Scientist: The starting design is a 63-residue minibinder against a DUF934 domain-containing protein from Alphaproteobacteria.

The target reads: MLIKDGAVAEDPFAELADDAADPGGAIIVSFQRFLKNAEALVARGAPVGVCLETADSPEALGANVHKLALIVLHIPHFKDGRAFSWARMLRTRLGFKGELRVSGHVLRDQIAFYGRVGVNAFALSQNLSLGDFNAALKEFTDVYQPSVDGRETINELRAER

The binder reads: GSSSSADAETREELEERYEALYYRMMYLQKDMREGDADEDDIDIVRDLKRIMDRLQRRIDELQ

Predicted structure:
Amino acid sequence: MLIKDGAVAEDPFAELADDAADPGGAIIVSFQRFLKNAEALVARGAPVGVCLETADSPEALGANVHKLALIVLHIPHFKDGRAFSWARMLRTRLGFKGELRVSGHVLRDQIAFYGRVGVNAFALSQNLSLGDFNAALKEFTDVYQPSVDGRETINELRAER
Amino acid sequence: GSSSSADAETREELEERYEALYYRMMYLQKDMREGDADEDDIDIVRDLKRIMDRLQRRIDELQ
């Protein structure tokens, strides 16, 4: 299930295996395939997304970061927190404005904290419902209200820098 | 009965929630020590600690 900007969304992107030919349309390629083929991929005329593993620093995307429609941060285990650092780097230092998605091993209590570092899309397992997602955000919002009616959205937190 | 999400959380479920936040906090604090922390990071650590304290109290009440 894909949740984007707080709502269930259809996913137009198809994952492309490293040895598969480009089928057209919106695709997600691996980080290594992107680095080897960046010029052709950014010039293809249809949306391109890149999937990063936690060992893949987004710095190597360079100026091409601005030509991507989607970056997926794959999380192999919830104890691996590098995706938090990559999300912040992408939104702040690299200035990525597209869809920033997390996938893999995301626990309900981490959802709000991914949002605070600029993640706006969640590819959640079938064991987490939209209700679980909303409850996780509400639980965080109830704790994070230090002022009278100080409602902050993920986008407002990201916009501070 | 054998419900997964309708009843009160078990001790084990609460401990997993605590652990998820603990690892988030560890990586955030590591980033703050090594690099360009900003004021938002300080607020996030405070919020994590508050939630973790609340979870710990709930875990302790199930003893």
């Amino acid at each position: 299930m894909l949740i984007k900007d707080g709502a269930v969304a259809e996913d137009p992107f198809a994952e492309l295996a490293d040895d598969a030919a480009d089928p057209g349309g919106a695709i997600i390629v691996s980080f290594q395939r992107f680095l080897k083929n960046a010029e052709a991929l950014v010039a293809r005329g249809a949306p391109v997304g890149v999937c990063l593993e936690t060992a893949d620093s987004p710095e190597a995307l360079g100026a091409n970061v601005h030509k991507l429609a989607l970056i997926v941060l794959h999380i192999p285990h919830f104890k691996d927190g590098r995706a938090f650092s990559w999300a912040r780097m992408l939104r702040t230092r690299l200035g990525f404005k597209g869809e920033l998605r997390v996938s893999g091993h995301v626990l309900r209590d981490q959802i709000a904290f991914y949002g605070r570092v600029g993640v706006n899309a969640f590819a959640l397992s079938q064991n987490l419902s939209l209700g679980d997602f909303n409850a996780a955000l509400k639980e965080f919002t109830d704790v994070y209200q230090p002022s009278v009616d100080g409602r902050e959205t993920i986008n407002e937190l990201r916009a501070e820098r | 009965g054998s419900s997964s999400s309708a009843d009160a959380e078990t001790r084990e479920e609460l401990e997993e929630r605590y652990e998820a936040l603990y690892y988030r906090m560890m990586y955030l604090q590591k980033d703050m020590r090594e690099g360009d922390a900003d004021e938002d990071d300080i607020d996030i650590v405070r919020d994590l600690k508050r939630i973790m304290d609340r979870l710990q109290r709930r875990i302790d009440e199930l003893q």

How does it sit?

Colleague: Every structure and binding outcome here is computed rather than measured. The binder's first helix runs past the target's Phe78, Leu107, Gln110 and Phe84, and both of its helices touch the target's Phe113. Salt bridges reach the target's Lys79, Arg88, Asp109, Arg116 and Glu139. Any residue we number above 63 is the target's, and the rest are the binder's.

Scientist: Does the Asp41 to Glu candidate hold on to the target more tightly?

Colleague: Seemingly not; its predicted grip loosens. Asp41, on the second helix, forms a salt bridge with the target's Arg88. Glutamate keeps the charge and adds a carbon, which may spoil the geometry, but this candidate has no reliable pose, so that is a guess.

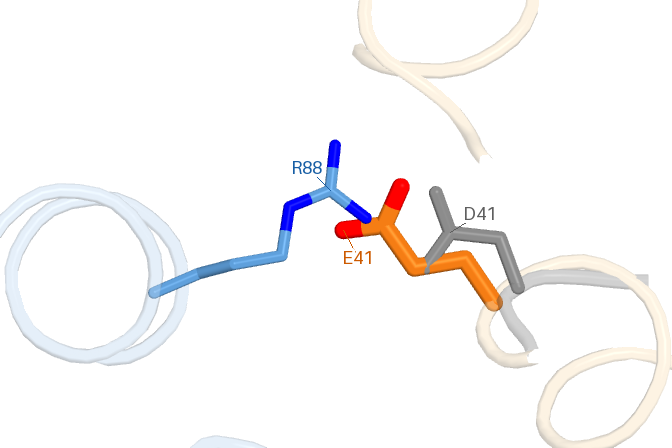
Asp41 to Glu near Arg88, laid onto the earlier pose, with the old side chain gray, the new one orange and target residues blue. Only one of the repeated predictions is pictured each time, with dashes for its possible hydrogen bonds; only those that persist from model to model count as bonds in the text.

Scientist: How's binding affected by Arg54 to Asp?

Colleague: It isn't, really, in the prediction. Arg54, on the second helix, only grazes the target's Glu139 and Val143. The pose shifts, and aspartate meets the target's Tyr144 while Asp47 loses that contact. The starting design remains the current lead.

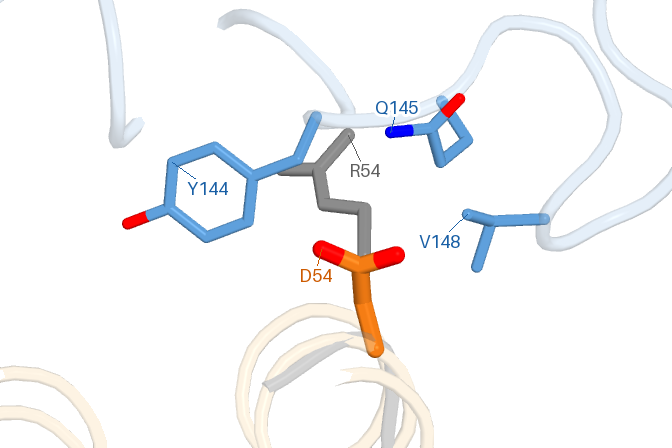
Arg54 to Asp near the target's Tyr144, Gln145 and Val148, with the old binder laid onto the new pose.

Scientist: Does Arg24 to Met reduce the binder's affinity?

Colleague: No, predicted affinity rises sharply. Arg24, on the first helix, lies against the target's Phe84 and Phe113. Methionine keeps both and adds Gln110 and Tyr114. A flexible, uncharged chain probably suits this aromatic pocket better than a charge that is costly to bury. The binder resettles, bringing Leu28 against Phe84 and Arg88 and Asp47 against Phe113, while Glu16 leaves Leu107 and Glu19 leaves Phe78. This becomes the current lead.

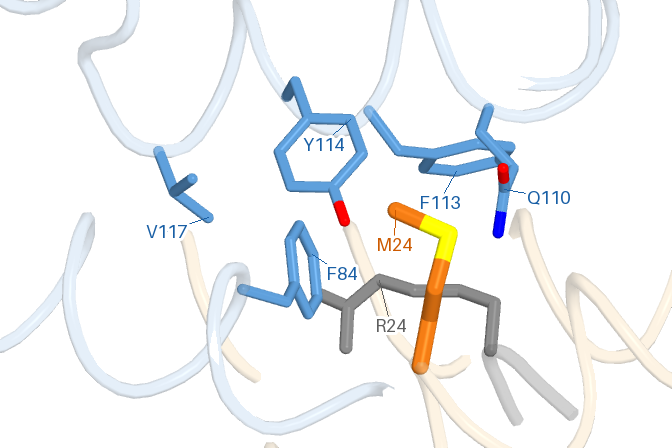
Arg24 to Met among the target's Phe84, Gln110, Phe113, Tyr114 and Val117.

Scientist: Suppose Ser3 to Gln were present. Would this be a poorer binder?

Colleague: No, it's predicted to be about as good as before. Neither side chain makes a lasting target contact from this loop near the start of the chain. Serine stays.

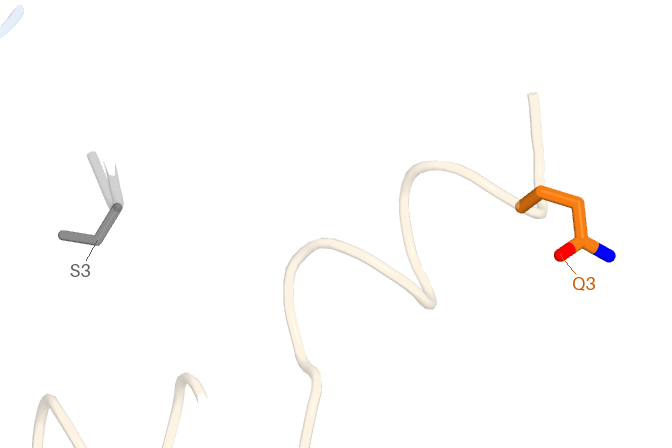
Ser3 to Gln, with the old binder laid onto the new pose and no target residue close enough to draw.

Scientist: With Met24 to Leu and Gly35 to Tyr together, does it hold on more tightly?

Colleague: Seemingly yes, by the prediction. Leucine keeps the target's Phe84, Gln110 and Tyr114 but lets go of Phe113. In the loop between the helices, Gly35 has no stable contact, whereas tyrosine lies against the target's Arg93, a favorable partner for an aromatic ring. The pose shifts and Glu16 regains Leu107. Either mutation could be responsible, and both go into the current lead.

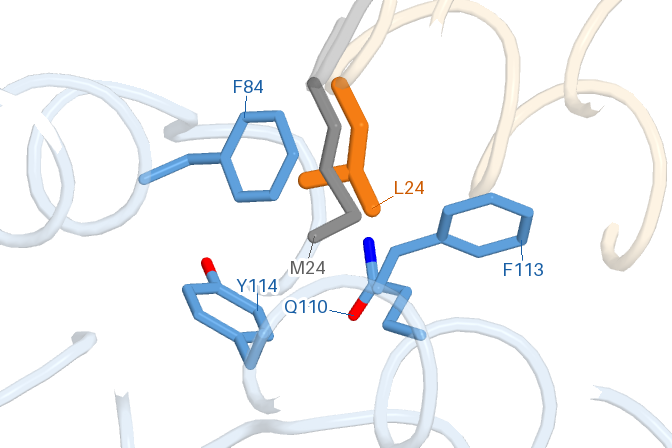
Met24 to Leu beside the target's Phe84, Gln110, Phe113 and Tyr114.

Scientist: How's binding affected by Ile51 to Ser?

Colleague: Hardly at all, as modelled. Ile51, on the second helix, rests on the target's Phe113, Phe140 and Val143, while serine just brushes Phe113. That lost packing apparently contributes little, though the current lead keeps isoleucine.

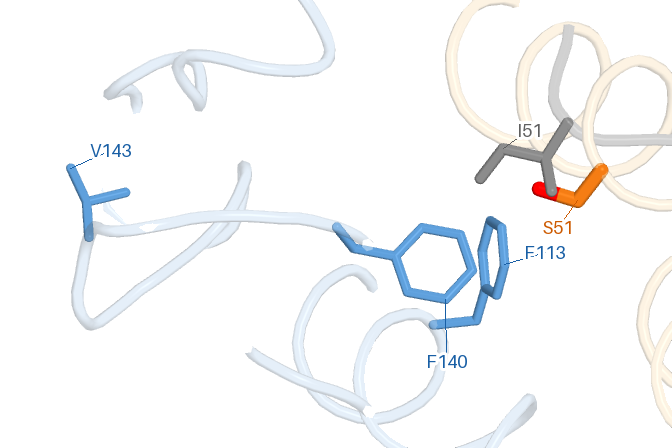
Ile51 to Ser beside the target's Phe113, Phe140 and Val143.

Scientist: Does Tyr23 to Gln reduce affinity?

Colleague: No, computed affinity seems steady. Both side chains lie along the target's Lys79 from the first helix, so a ring appears unnecessary. Glu19 loses its salt bridge to that lysine at no evident cost. Tyrosine stays.

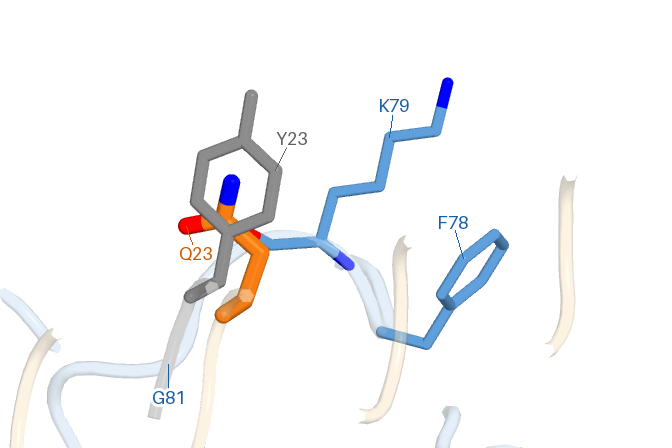
Tyr23 to Gln near the target's Phe78, Lys79 and Gly81.

Scientist: Suppose Tyr23 to Phe and Asp31 to Ser were both present. Would binding be poorer?

Colleague: No, it's expected to be much the same. Phenylalanine still meets the target's Lys79. Further along that helix, Asp31 hydrogen-bonds to the target's Ser85, which serine scarcely reaches. Meanwhile Tyr27 gains a backbone hydrogen bond with Ser85 and Tyr35 touches Met89, perhaps compensating. Neither mutation is kept.

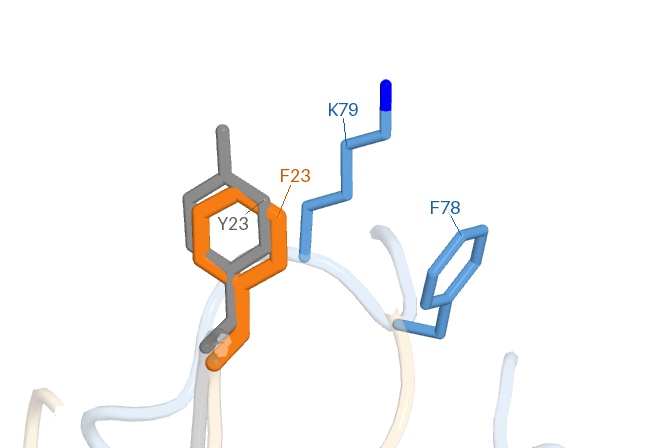
Tyr23 to Phe beside the target's Phe78 and Lys79.

Scientist: Does the Leu24 to Ala candidate grip more tightly?

Colleague: Seemingly not; its predicted grip loosens greatly. Of leucine's partners, the target's Phe84, Gln110 and Tyr114, alanine reaches only Phe84. The pose shifts, and although Leu28 picks up Val117, Glu16 and Ala20 leave Leu107 and Ala20 loses its backbone hydrogen bond with Gln110. An underfilled pocket seems to unsettle the neighboring stretch of helix.

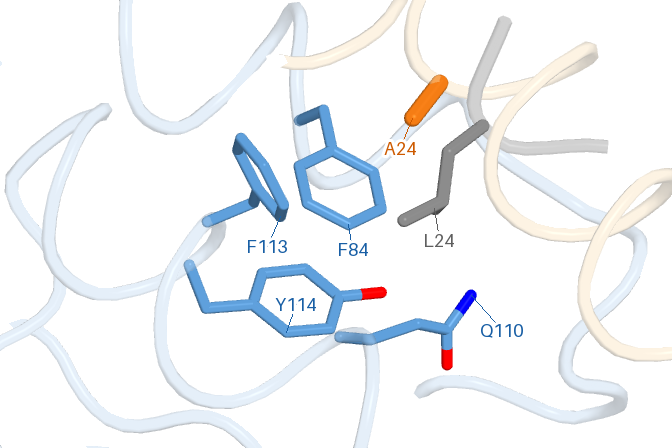
Leu24 to Ala among the target's Phe84, Gln110, Phe113 and Tyr114.

Scientist: How's binding affected by Asp38 to Pro?

Colleague: Negatively, the prediction says. In the current lead, Asp38 forms a salt bridge from the connecting loop to the target's Arg88. Proline makes only glancing contact. The missing charge is a likely cause, though proline also constrains the backbone.

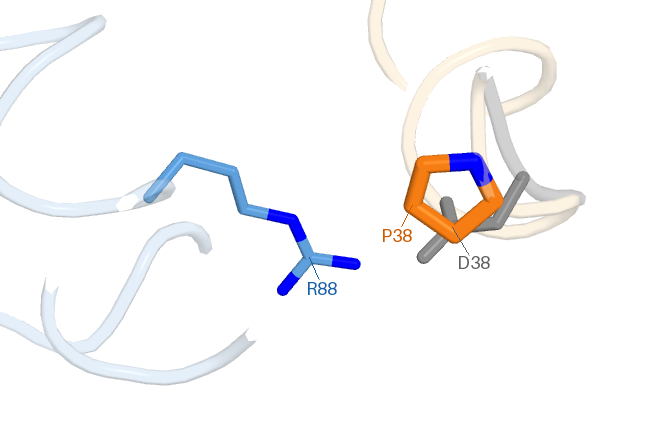
Asp38 to Pro near the target's Arg88, with the old binder laid onto the new pose.

Scientist: Does Met26 to Lys reduce affinity?

Colleague: No, modelled affinity holds steady. Although it is on the first helix, neither residue engages the target consistently, which probably explains why a charge is tolerated. Leu24 picks up the target's Phe113 without apparent benefit, and methionine stays.

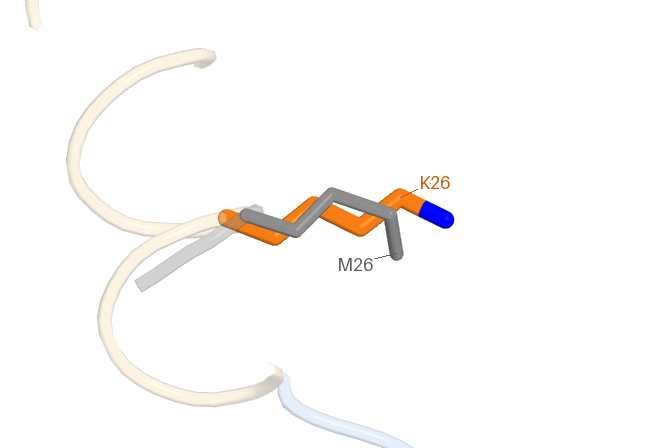
Met26 to Lys, with no target residue close enough to draw.

Scientist: Suppose we had Glu19 to Val and Ile44 to Tyr. Would it become a poorer binder?

Colleague: Yes, it's predicted to be much poorer. On the first helix, valine trades Glu19's salt bridge with the target's Lys79 for contact with Phe78. On the second, tyrosine keeps Ile44's partners, Phe113 and Arg116, adds Phe84 and Val117, and hydrogen-bonds to Phe113's backbone. Asp31 also gains packing against Ser85.

Scientist: Why doesn't the extra contact help?

Colleague: The contacts alone don't explain it. Tyrosine may crowd the interface, or valine may weaken its helix, and the two aren't separated. The Lys79 bridge also disappears harmlessly with Tyr23 to Gln, so its loss is a doubtful explanation.

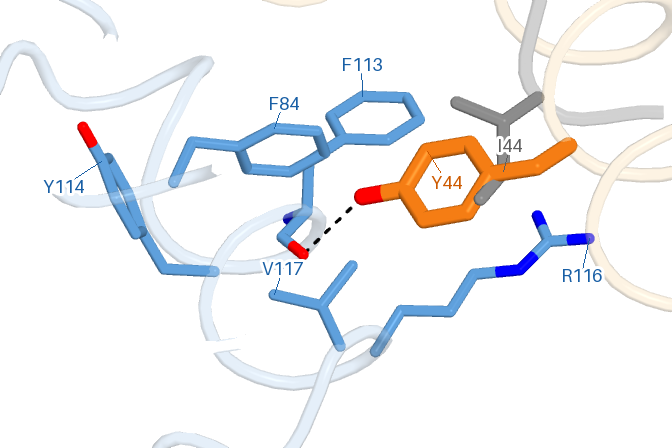
Ile44 to Tyr among the target's Phe84, Phe113, Tyr114, Arg116 and Val117.

Scientist: Do Leu21 to Met and Arg54 to Pro tighten the hold?

Colleague: Seemingly not; the predicted grip stays similar. On the first helix, methionine keeps leucine's contacts with the target's Asp109 and Phe113 and adds Gln110. Position 54 has no persistent contact either way, though proline can disrupt a helix. Ile44 gains Phe84, while Arg17 stops packing against Asp109 and Ala20 against Leu107. The current lead stands.

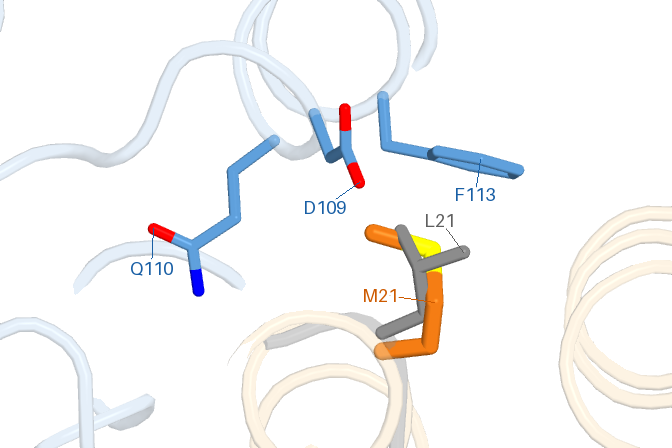
Leu21 to Met beside the target's Asp109, Gln110 and Phe113.

Scientist: How's binding affected by Leu48 to Ser?

Colleague: It isn't, really, as computed. Serine still touches the target's Phe113 from the second helix, so leucine's bulk seems dispensable. Met25 gains Phe84 and Asp47 loses Phe113. Leucine stays.

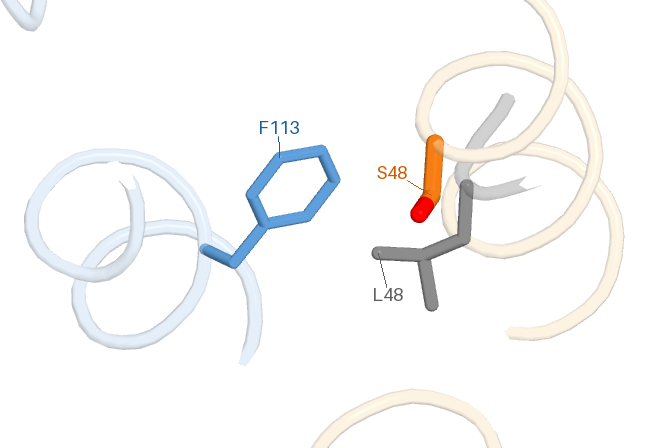
Leu48 to Ser beside the target's Phe113.

Scientist: Does Arg17 to Lys reduce affinity?

Colleague: Yes, predicted affinity decreases. Arg17, on the first helix, lies against the target's Asp109 and forms a salt bridge with it. Lysine does both and also pairs with Glu139, but the pose shifts and Leu21 loses Asp109. Arginine's broad, flat tip may position the helix better than charge alone can.

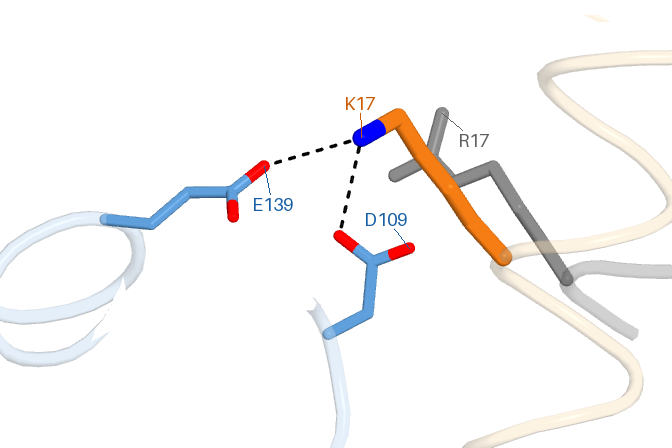
Arg17 to Lys near the target's Asp109 and Glu139.

Scientist: Suppose Leu24 to Tyr were present. Would binding be poorer?

Colleague: Yes, far poorer in the prediction. The pose shifts, and tyrosine keeps the target's Phe84 but loses Gln110 and Tyr114. Its rigid, polar-tipped ring probably can't settle where leucine does. Taken with arginine, methionine and alanine, this suggests a pocket for a medium-sized nonpolar chain.

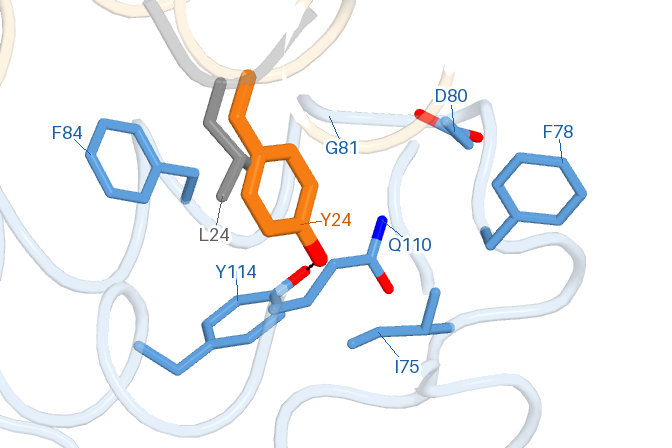
Leu24 to Tyr near the target's Phe78, Phe84, Gln110 and Tyr114.

Scientist: With Ala20 to Leu and Ile51 to Glu, does it hold on more tightly?

Colleague: Seemingly not; the modelled grip is far looser. Leucine keeps alanine's contacts from the first helix to the target's Phe78, Leu107 and Gln110, but loses the backbone hydrogen bond with Gln110. Glutamate leaves Ile51's hydrophobic patch, touches Tyr144 and sits near the similarly charged Asp109. As the pose shifts, Glu16 loses Leu107 and Ile44 loses Phe113. Crowding, repulsion or both could be responsible.

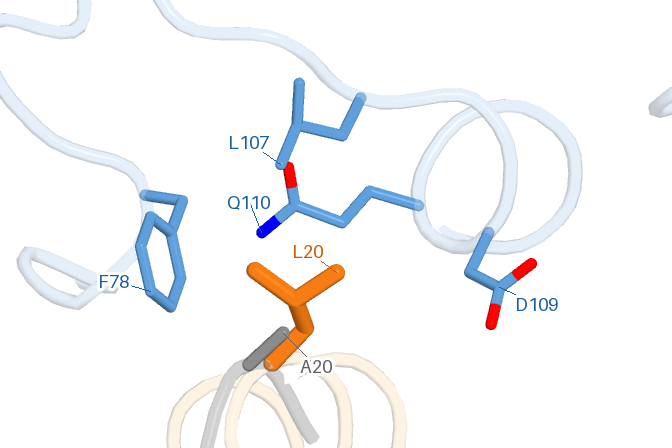
Ala20 to Leu beside the target's Phe78, Leu107, Asp109 and Gln110.

Scientist: How's binding affected by Ala20 to Trp?

Colleague: Very negatively, as predicted. Tryptophan touches the target's Phe78, Leu107 and Asp109 but loses Gln110, hydrogen bond included, and Glu16 again leaves Leu107. This mutation comes alone, and it suggests the helix needs a small residue here to approach closely.

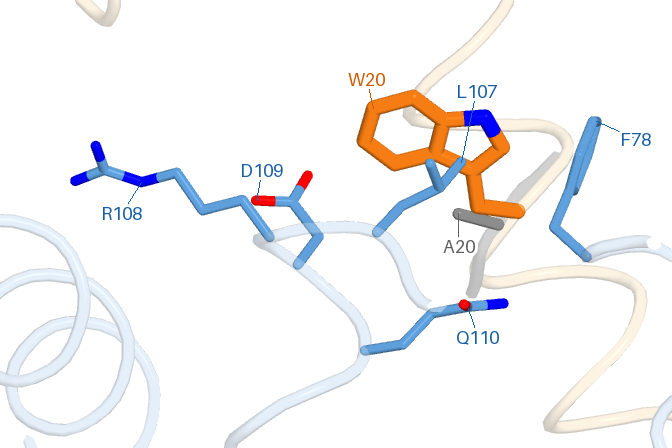
Ala20 to Trp near the target's Phe78, Leu107, Arg108, Asp109 and Gln110.

Scientist: Which design comes out best overall?

Colleague: The one carrying Arg24 to Leu and Gly35 to Tyr. It is predicted to bind far better than the start, with a confidently modelled interface.

Its sequence is: GSSSSADAETREELEERYEALYYLMMYLQKDMREYDADEDDIDIVRDLKRIMDRLQRRIDELQ

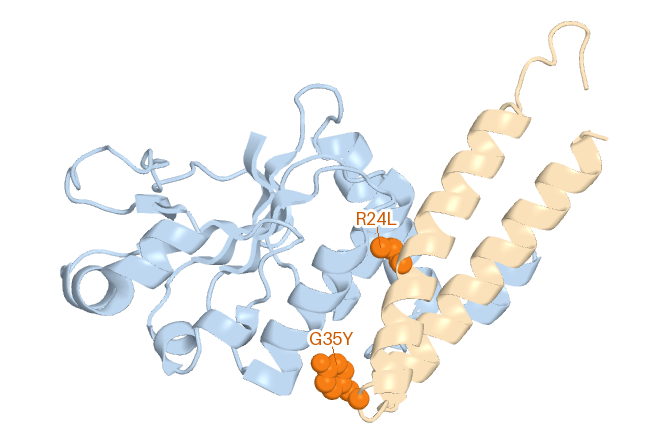
The final complex, with the target pale blue, the binder pale orange and side chains that differ from the start as orange spheres.

Scientist: So what does this target want from a binder?

Colleague: The predictions favor leucine or methionine at binder position 24, against the target's Phe84, Gln110 and Tyr114, and a small residue at 20, close to Phe78, Leu107 and Gln110. Around that core they favor arginine at 17 for the target's Asp109 and aspartates at 38 and, less certainly, 41 for its Arg88. Tyrosine at 35 may help against Arg93, though it is only seen arriving with Leu24. Positions 23 and 48 tolerate polar replacements, as does 51 with serine, and 3, 26 and 54 seem to matter little.

They disfavor arginine, alanine or tyrosine at 24, bulk at 20, lysine at 17 and proline at 38. Val19 with Tyr44 and Leu20 with Glu51 are pairs to avoid. Here, a side chain's fit appears to matter more than how much of the target it touches.